Substitutions in a nanobody directed at an M48 family peptidase

A tryptophan on a strand, lying near the hydrophobic side chains of a helix, is the most distinctive residue of the site examined here. The target was an M48 family peptidase from a Microbacteriaceae bacterium, possibly a single domain of it, and the binder was a 118-residue nanobody. All structures and binding outcomes below came from computation, not experiment.

Target sequence: MLEHLEDREWSFGFDSGRRRAGLCSYNDKRITVSKYLALVHSIDDVMQTVKHEIAHALVGPKEGHGKKWLATAKRIGYRNETYTGNEIAKAYAPYRGLCPNGHEHFRYQRPKRLYSCHHCASGFRKEYLIDWMARAS

Starting nanobody: QVQLQESGGGLVQAGGSLRLSCAGSGRTSSIRMVAWFRQAPGKEREFVSSIWFEYGFRVYRDSVKGRFTIARDNAANAVYLQMNSLKPEDTAVYYCAADVKGATPFYWGQGTQVTVSS

Modelled complex:
Amino acid sequence: MLEHLEDREWSFGFDSGRRRAGLCSYNDKRITVSKYLALVHSIDDVMQTVKHEIAHALVGPKEGHGKKWLATAKRIGYRNETYTGNEIAKAYAPYRGLCPNGHEHFRYQRPKRLYSCHHCASGFRKEYLIDWMARAS
Amino acid sequence: QVQLQESGGGLVQAGGSLRLSCAGSGRTSSIRMVAWFRQAPGKEREFVSSIWFEYGFRVYRDSVKGRFTIARDNAANAVYLQMNSLKPEDTAVYYCAADVKGATPFYWGQGTQVTVSS
């Protein structure tokens, strides 16, 4: 028996987002994934972003990342892995910084002041200054 | 744990139709979603359509929405892709893939060739 589901048809595409991995558009019934994320990750990893957005489509805009959203996301196979702008920045941001303890930092804009590593200490500490460089490619 | 077999490919003139089948065997009750992907020579494998079993949620690539229909047949343990109004740009090897609870990565079939002549 073939299943026919008229009201549950959405479209999928790519967008140019560099700070968000995916987007759910309720008005357009459309899910998008950053084309930059897709360039650096496997299909299985990109699908984690897609599942994140499908969960939003299923529960509606008022639920945010609440308990109903999370329960739905897990039911469809979301593993609660990080798919943030940080992943895209690691791949594409033109400025990479290292702290003395080896923590990586990324910026899209040229650093115009001294920054210290928040992983090493809260607040500004000159012993944990981030050493910035422009990235090849 | 899950095996997928595509069928229904072939040669067809532009404007024609084909129906692809993705037959599942093994622990098919654990499948959450079946998707169709396609790959043309020299290109990356691209998403075509998917159907999510529990919610009846269907997703289509923009370029095929309105021309392709994905449907599930529980009795046959199969998912079909009805392809209408075919264009030469639809020429590719078509693969089905399954997202199975408790498994990563996706399970993949071996593919079926679709060739659309102008």
């Amino acid at each position: 028996m073939l299943e026919h589901l008229e009201d549950r048809e959405w479209s999928f595409g790519f967008d140019s987002g560099r700070r968000r991995a995916g987007l759910c558009s309720y008005n357009d019934k459309r899910i998008t994934v950053s084309k930059y994320l897709a360039l650096v990750h496997s299909i299985d990893d990109v699908m984690q972003t897609v599942k994140h957005e499908i969960a939003h489509a299923l529960v509606g805009p008022k639920e945010g990342h609440g308990k109903k959203w999370l329960a739905t996301a897990k039911r469809i196979g979301y593993r609660n892995e990080t798919y943030t702008g940080n992943e895209i920045a690691k791949a594409y941001a033109p400025y990479r910084g290292l702290c003395p303890n080896g923590h990586e930092h990324f910026r899209y804009q040229r650093p115009k002041r001294l920054y210290s590593c928040h992983h090493c200490a809260s607040g500004f500490r000159k012993e944990y200054l981030i050493d910035w460089m422009a990235r090849a490619s | 744990q899950v095996q997928l077999q595509e069928s229904g490919g072939g040669l067809v003139q532009a404007g024609g139709s084909l129906r692809l089948s993705c037959a599942g065997s093994g622990r098919t009750s654990s499948i959450r979603m079946v998707a169709w992907f396609r790959q043309a020579p020299g290109k990356e494998r691209e998403f075509v359509s998917s159907i999510w079993f529990e919610y009846g949620f269907r997703v289509y690539r923009d370029s095929v929405k309105g021309r392709f229909t994905i449907a599930r047949d529980n009795a046959a343990n199969a998912v079909y892709l009805q392809m209408n109004s075919l264009k030469p740009e639809d020429t590719a090897v078509y693969y089905c893939a399954a997202d199975v609870k408790g498994a990563t990565p996706f399970y993949w079939g071996q593919g079926t060739q679709v060739t659309v002549s102008s």

Numbering is sequential along each chain and follows no antibody scheme. In the starting model, the binder's Arg58 and Tyr60 made backbone hydrogen bonds along target residues Arg8 to Phe12. Binder Trp52, Tyr55 and Phe57, all in CDR2, lay against the target helices, while CDR3 and the framework covered target Ile43. Each variant was made from the running best, initially this design, and compared with it.

Changing glycine 56 to serine in CDR2 was predicted to be harmless, with no real gain. Serine, like glycine, only grazed target Arg8, and a new contact between binder Phe57 and target Leu5 brought no evident benefit. The substitution was not kept.

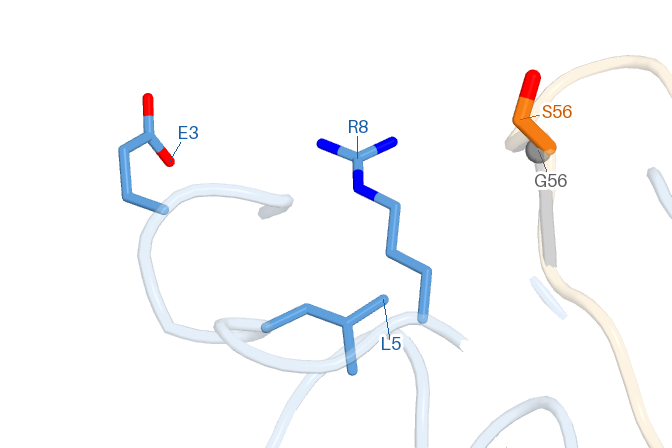
Glycine 56 to serine near target Glu3, Leu5 and Arg8, with the old side chain in gray, the new one in orange and target residues in blue. Each close-up shows one of several predicted models, with close polar atoms joined by dashes; the description keeps to bonds found in a majority of the models.

Substituting aspartate 99 to tryptophan in CDR3 was predicted to impair binding severely. The aspartate had formed a salt bridge with target Lys51, whereas the variant could not be placed on the target with confidence. Lost charge pairing, added bulk or both may have been responsible, and aspartate was retained.

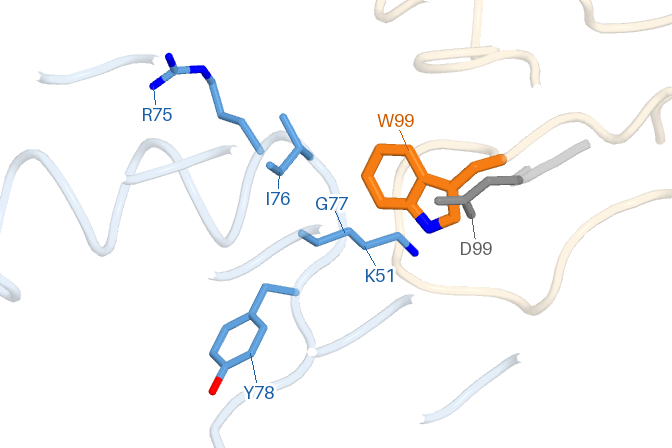
Aspartate 99 to tryptophan, with target Lys51, Arg75 and Ile76.

Glycine 56 to leucine together with arginine 58 to glycine, both in CDR2, left predicted binding about the same. The leucine reached target Glu3. Gly58 gave up the salt bridge and packing with target Glu9 but kept the backbone hydrogen bonds to target Arg8 and Trp10, which need no side chain. New contacts elsewhere, including a salt bridge from binder Arg72 to target Glu3, may have offset the loss. Neither substitution was kept.

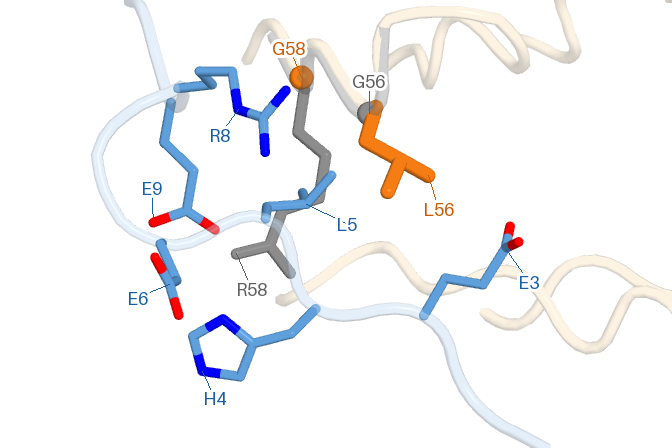
Glycine 56 to leucine and arginine 58 to glycine, with target Glu3, Leu5, Arg8 and Glu9.

Phenylalanine 57 to leucine, in CDR2, was predicted to be neutral. Leucine no longer reached target Ala57 but still packed against target Arg8, Trp10, Ile54 and Leu58. An aliphatic side chain apparently served this largely hydrophobic patch about as well as a ring, and the running best was unchanged.

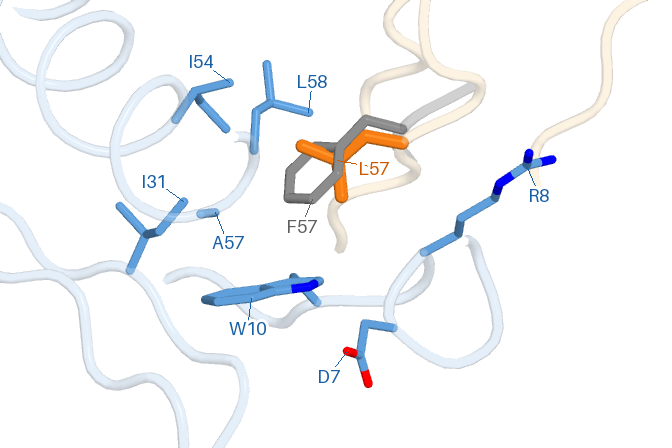
Phenylalanine 57 to leucine among target Arg8, Trp10, Ile54, Ala57 and Leu58.

With glycine 56 to phenylalanine, predicted binding was neither stronger nor weaker. The ring rested against target Met1, where glycine had offered only a glancing approach to target Arg8. Contact with the end of the target chain seemed to be worth little, so glycine stayed.

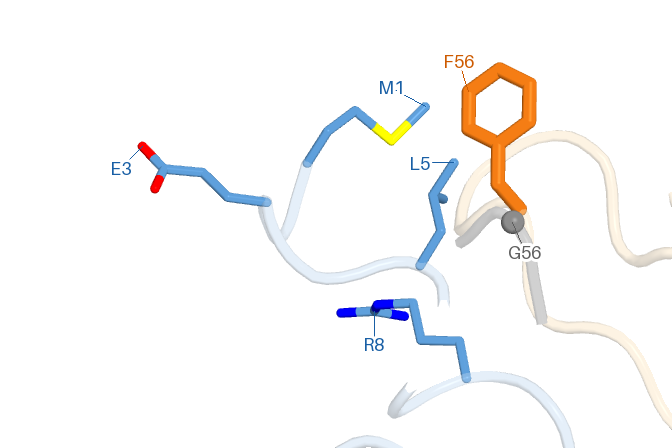
Glycine 56 to phenylalanine beside target Met1, Glu3, Leu5 and Arg8.

Tyrosine was next placed in CDR2, and this substitution, tryptophan 52 to tyrosine, was predicted to improve binding. The smaller ring kept the packing on target Lys51, Ile54 and Ile76 but gave up target Met47. Binder Tyr55 gained contact with target Thr72, while binder Arg32 left target Ile76. Less bulk may have let the loop settle better against the helices. This variant became the running best.

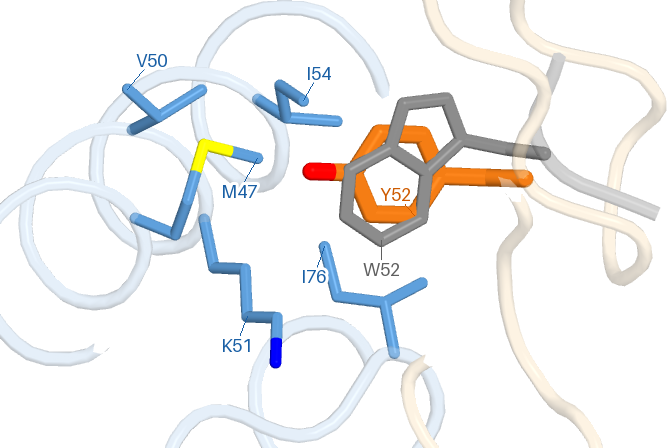
Tryptophan 52 to tyrosine facing target Met47, Lys51, Ile54 and Ile76.

Threonine 104 to proline, in CDR3, had no appreciable effect on predicted binding. Both residues packed against target Arg79, suggesting that this loop contact did not depend on the threonine hydroxyl. Threonine was retained.

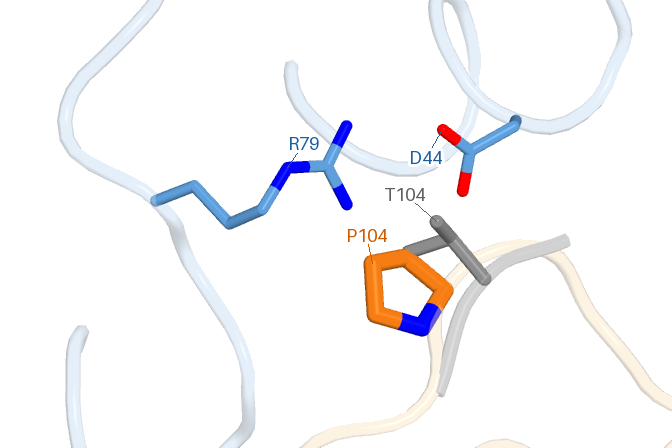
Threonine 104 to proline, with target Asp44 and Arg79.

Valine 59 to leucine, at the end of CDR2, was predicted to be helpful. Valine had packed only against target Phe12, whereas leucine also reached target Trp10, Ser11 and Ile31. Binder Phe57 gained target Ile31 as well, and binder Arg32 returned to target Ile76. The longer side chain probably filled hydrophobic space beside the paired strands. It was carried forward with Tyr52.

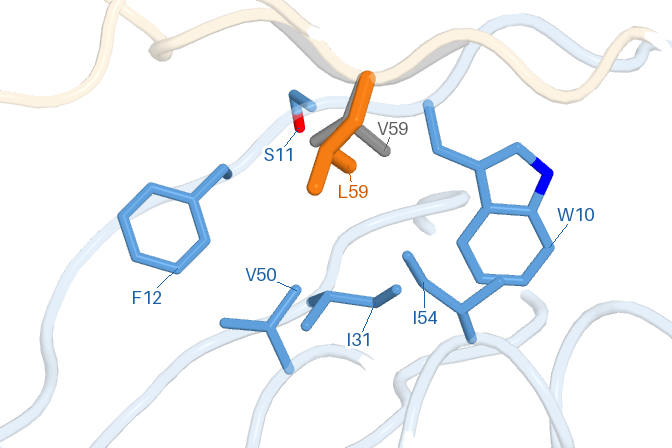
Valine 59 to leucine, with target Trp10, Ser11, Phe12 and Ile31.

Combining glutamate 54 to aspartate with arginine 58 to lysine, in CDR2, left predicted binding essentially unchanged. Binder Glu54 had made little contact with target Arg75 in the running best. The aspartate formed a salt bridge with it, but binder Tyr55 lost its hydrogen bond to the same arginine, so the effects may have cancelled. Lysine preserved the backbone pairing and the salt bridge to target Glu9. The pair was not adopted.

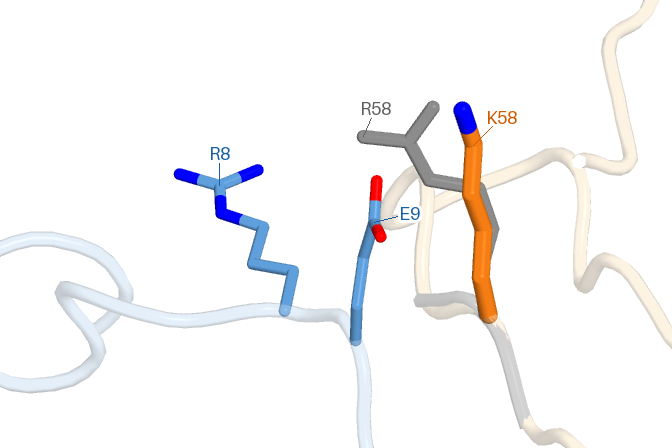
Arginine 58 to lysine beside target Arg8 and Glu9.

Predicted binding was weaker after changing leucine 59 to isoleucine. Isoleucine kept target Phe12 and touched target Ile54 but lost target Trp10, Ser11 and Ile31, and binder Tyr55 came away from target Thr72. Like valine, isoleucine branches close to the backbone, so shape probably mattered more than hydrophobicity alone. Leucine was retained.

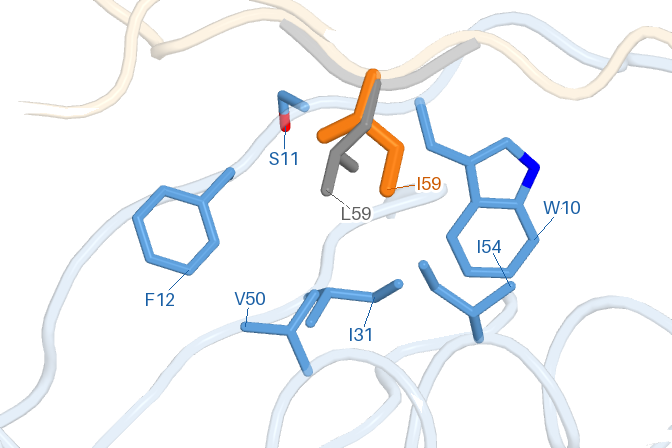
Leucine 59 to isoleucine, with target Trp10, Ser11, Phe12, Ile31 and Ile54.

Arginine 58 to asparagine was predicted to be harmless but no improvement. A hydrogen bond replaced the salt bridge to target Glu9, and binder Tyr60 also bonded to that glutamate. The backbone pairing with target Arg8 and Trp10 persisted, as it had with glycine and lysine, suggesting that it counted for more than the positive charge. Arginine stayed.

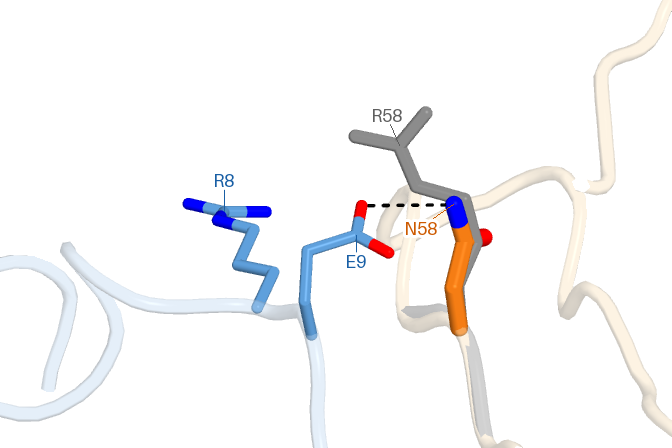
Arginine 58 to asparagine near target Arg8 and Glu9, with the old binder superposed on the new pose.

Proline 105 to glutamine, in CDR3, made little difference to predicted binding. Glutamine packed against target Asp44, which proline had only brushed, and binder Phe106 gained contact with target Ile43. These additions gave no evident advantage, and the variant was set aside.

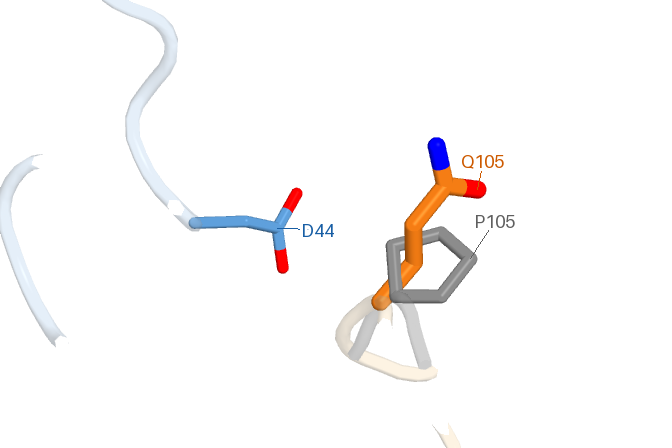
Proline 105 to glutamine beside target Asp44.

Phenylalanine 57 to tryptophan was predicted to be harmful. The larger ring kept target Trp10, Ile31, Ile54 and Leu58 and exchanged target Ala57 for Arg8. Since leucine had lost target Ala57 without penalty, that loss was an unlikely cause. Binder Tyr55 also stopped packing on target Arg75, and binder Thr104 on target Arg79, hinting that excess bulk shifted the nanobody. Phenylalanine was retained.

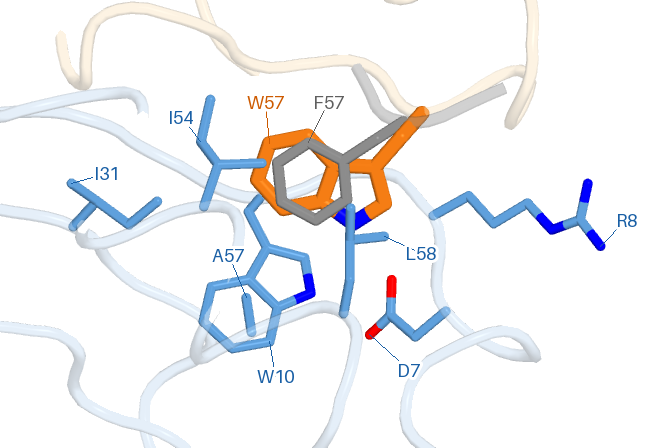
Phenylalanine 57 to tryptophan among target Arg8, Trp10, Ile31, Ile54, Ala57 and Leu58.

When tyrosine 52 to valine in CDR2 accompanied proline 105 to serine in CDR3, predicted binding was stronger. Valine kept target Ile54 and Ile76 while releasing target Lys51, and serine, like proline, hardly touched target Asp44. Binder Phe47 gained packing on target Met47, and binder Thr104 gained a backbone hydrogen bond to target Arg79. A benefit from less bulk at position 52 would fit the earlier tyrosine result, but neither substitution was tested alone. Both joined Leu59 in the running best.

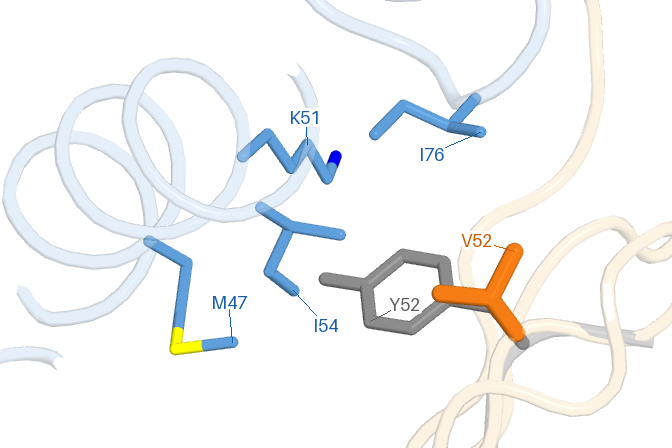
Tyrosine 52 to valine facing target Met47, Lys51, Ile54 and Ile76.

Methionine 33 to phenylalanine in CDR1, paired with alanine 103 to arginine in CDR3, was predicted to be neutral. Phenylalanine kept the packing on target Met47 and added target Lys51, while arginine remained as marginal to target Arg79 as alanine had been. Elsewhere, binder Arg32 gained a hydrogen bond to the backbone of target Lys74, and binder Asp62 lost one to target Ser11. Neither substitution was carried forward.

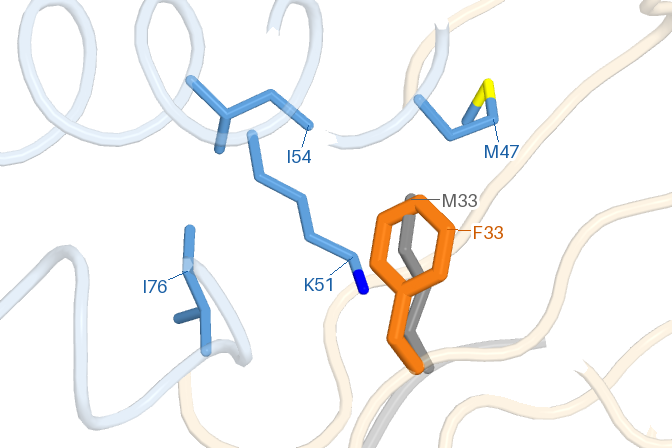
Methionine 33 to phenylalanine, with target Met47, Lys51, Ile54 and Ile76.

Phenylalanine 57 to aspartate was predicted to impair binding. Aspartate formed a salt bridge with target Arg8 and still touched target Leu58, but it lost target Leu5, Trp10, Ile31, Ile54 and Ala57. The charge pair apparently could not make up for leaving this hydrophobic surface poorly covered. The running best kept its phenylalanine.

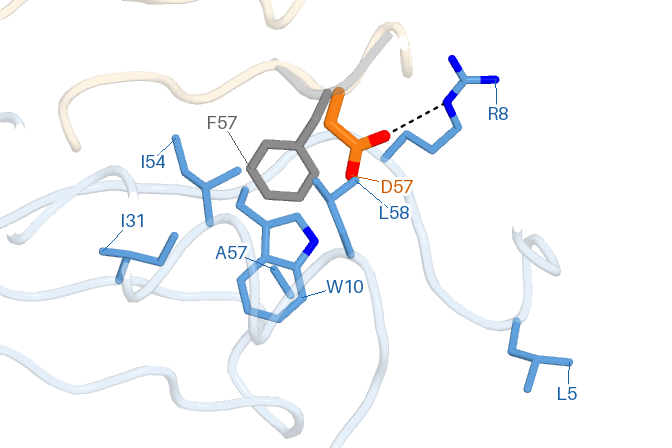
Phenylalanine 57 to aspartate, with target Leu5, Arg8, Trp10, Ile31, Ile54 and Leu58.

Alanine 103 to arginine together with threonine 104 to proline, in CDR3, left predicted binding much as it was. The arginine found no stable partner on the target. Proline lost the threonine's packing on target Arg79 but kept the backbone hydrogen bond, and binder Ser105 gained a hydrogen bond to target Asp44. The pair was not adopted.

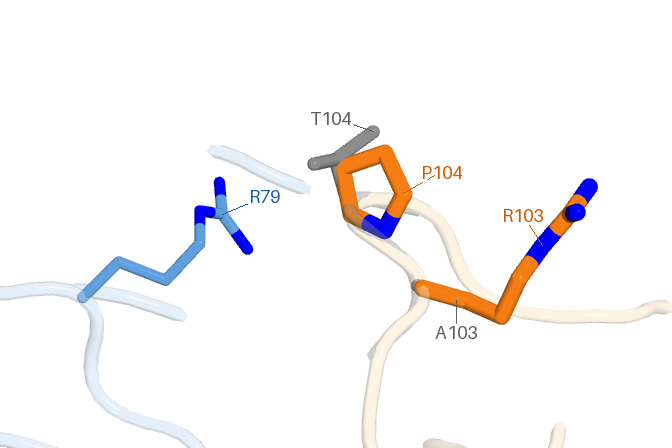
Alanine 103 to arginine and threonine 104 to proline near target Arg79.

The best design overall carried tryptophan 52 to valine, valine 59 to leucine and proline 105 to serine. Its predicted binding was much stronger than that of the starting nanobody, and its interface was modelled with confidence.

Final nanobody: QVQLQESGGGLVQAGGSLRLSCAGSGRTSSIRMVAWFRQAPGKEREFVSSIVFEYGFRLYRDSVKGRFTIARDNAANAVYLQMNSLKPEDTAVYYCAADVKGATSFYWGQGTQVTVSS

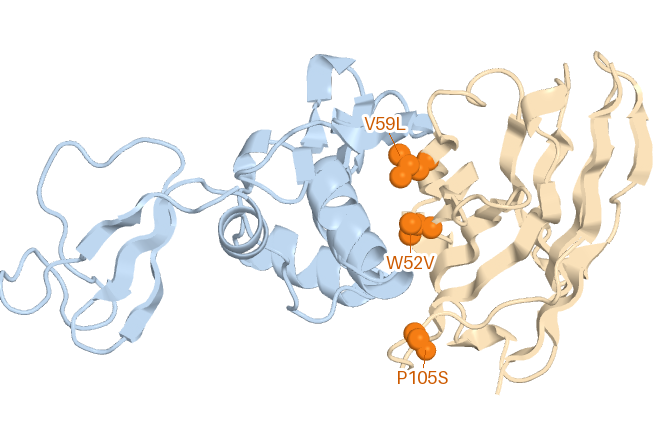
The final complex, with the target in pale blue, the binder in pale orange and side chains that differ from the start as orange spheres.

The predictions favored a binder that paired its backbone with target Arg8, Trp10 and Phe12, through positions 58 and 60, and filled the adjoining hydrophobic surface with side chains of suitable shape. Leucine was preferred at binder position 59, against target Trp10, Phe12 and Ile31. Position 57 suited phenylalanine, or leucine in the starting design, between target Trp10, Ile54 and Leu58. Position 52 did better with something smaller than tryptophan against target Ile54 and Ile76, although valine was assessed only alongside Ser105. An aspartate at position 99, opposite target Lys51, appeared worth preserving.

Binder Tyr55 on the helices, and Phe37, Phe47, Phe106 and Trp108 around target Ile43 and Met47, also contributed to the modelled interface but were never varied. Binder positions 56, 58 and 103 to 105 tolerated varied side chains, and extra peripheral contacts generally brought no predicted gain. The choices to avoid, by these predictions, were tryptophan at position 99, tryptophan or aspartate at position 57, and valine or isoleucine at position 59.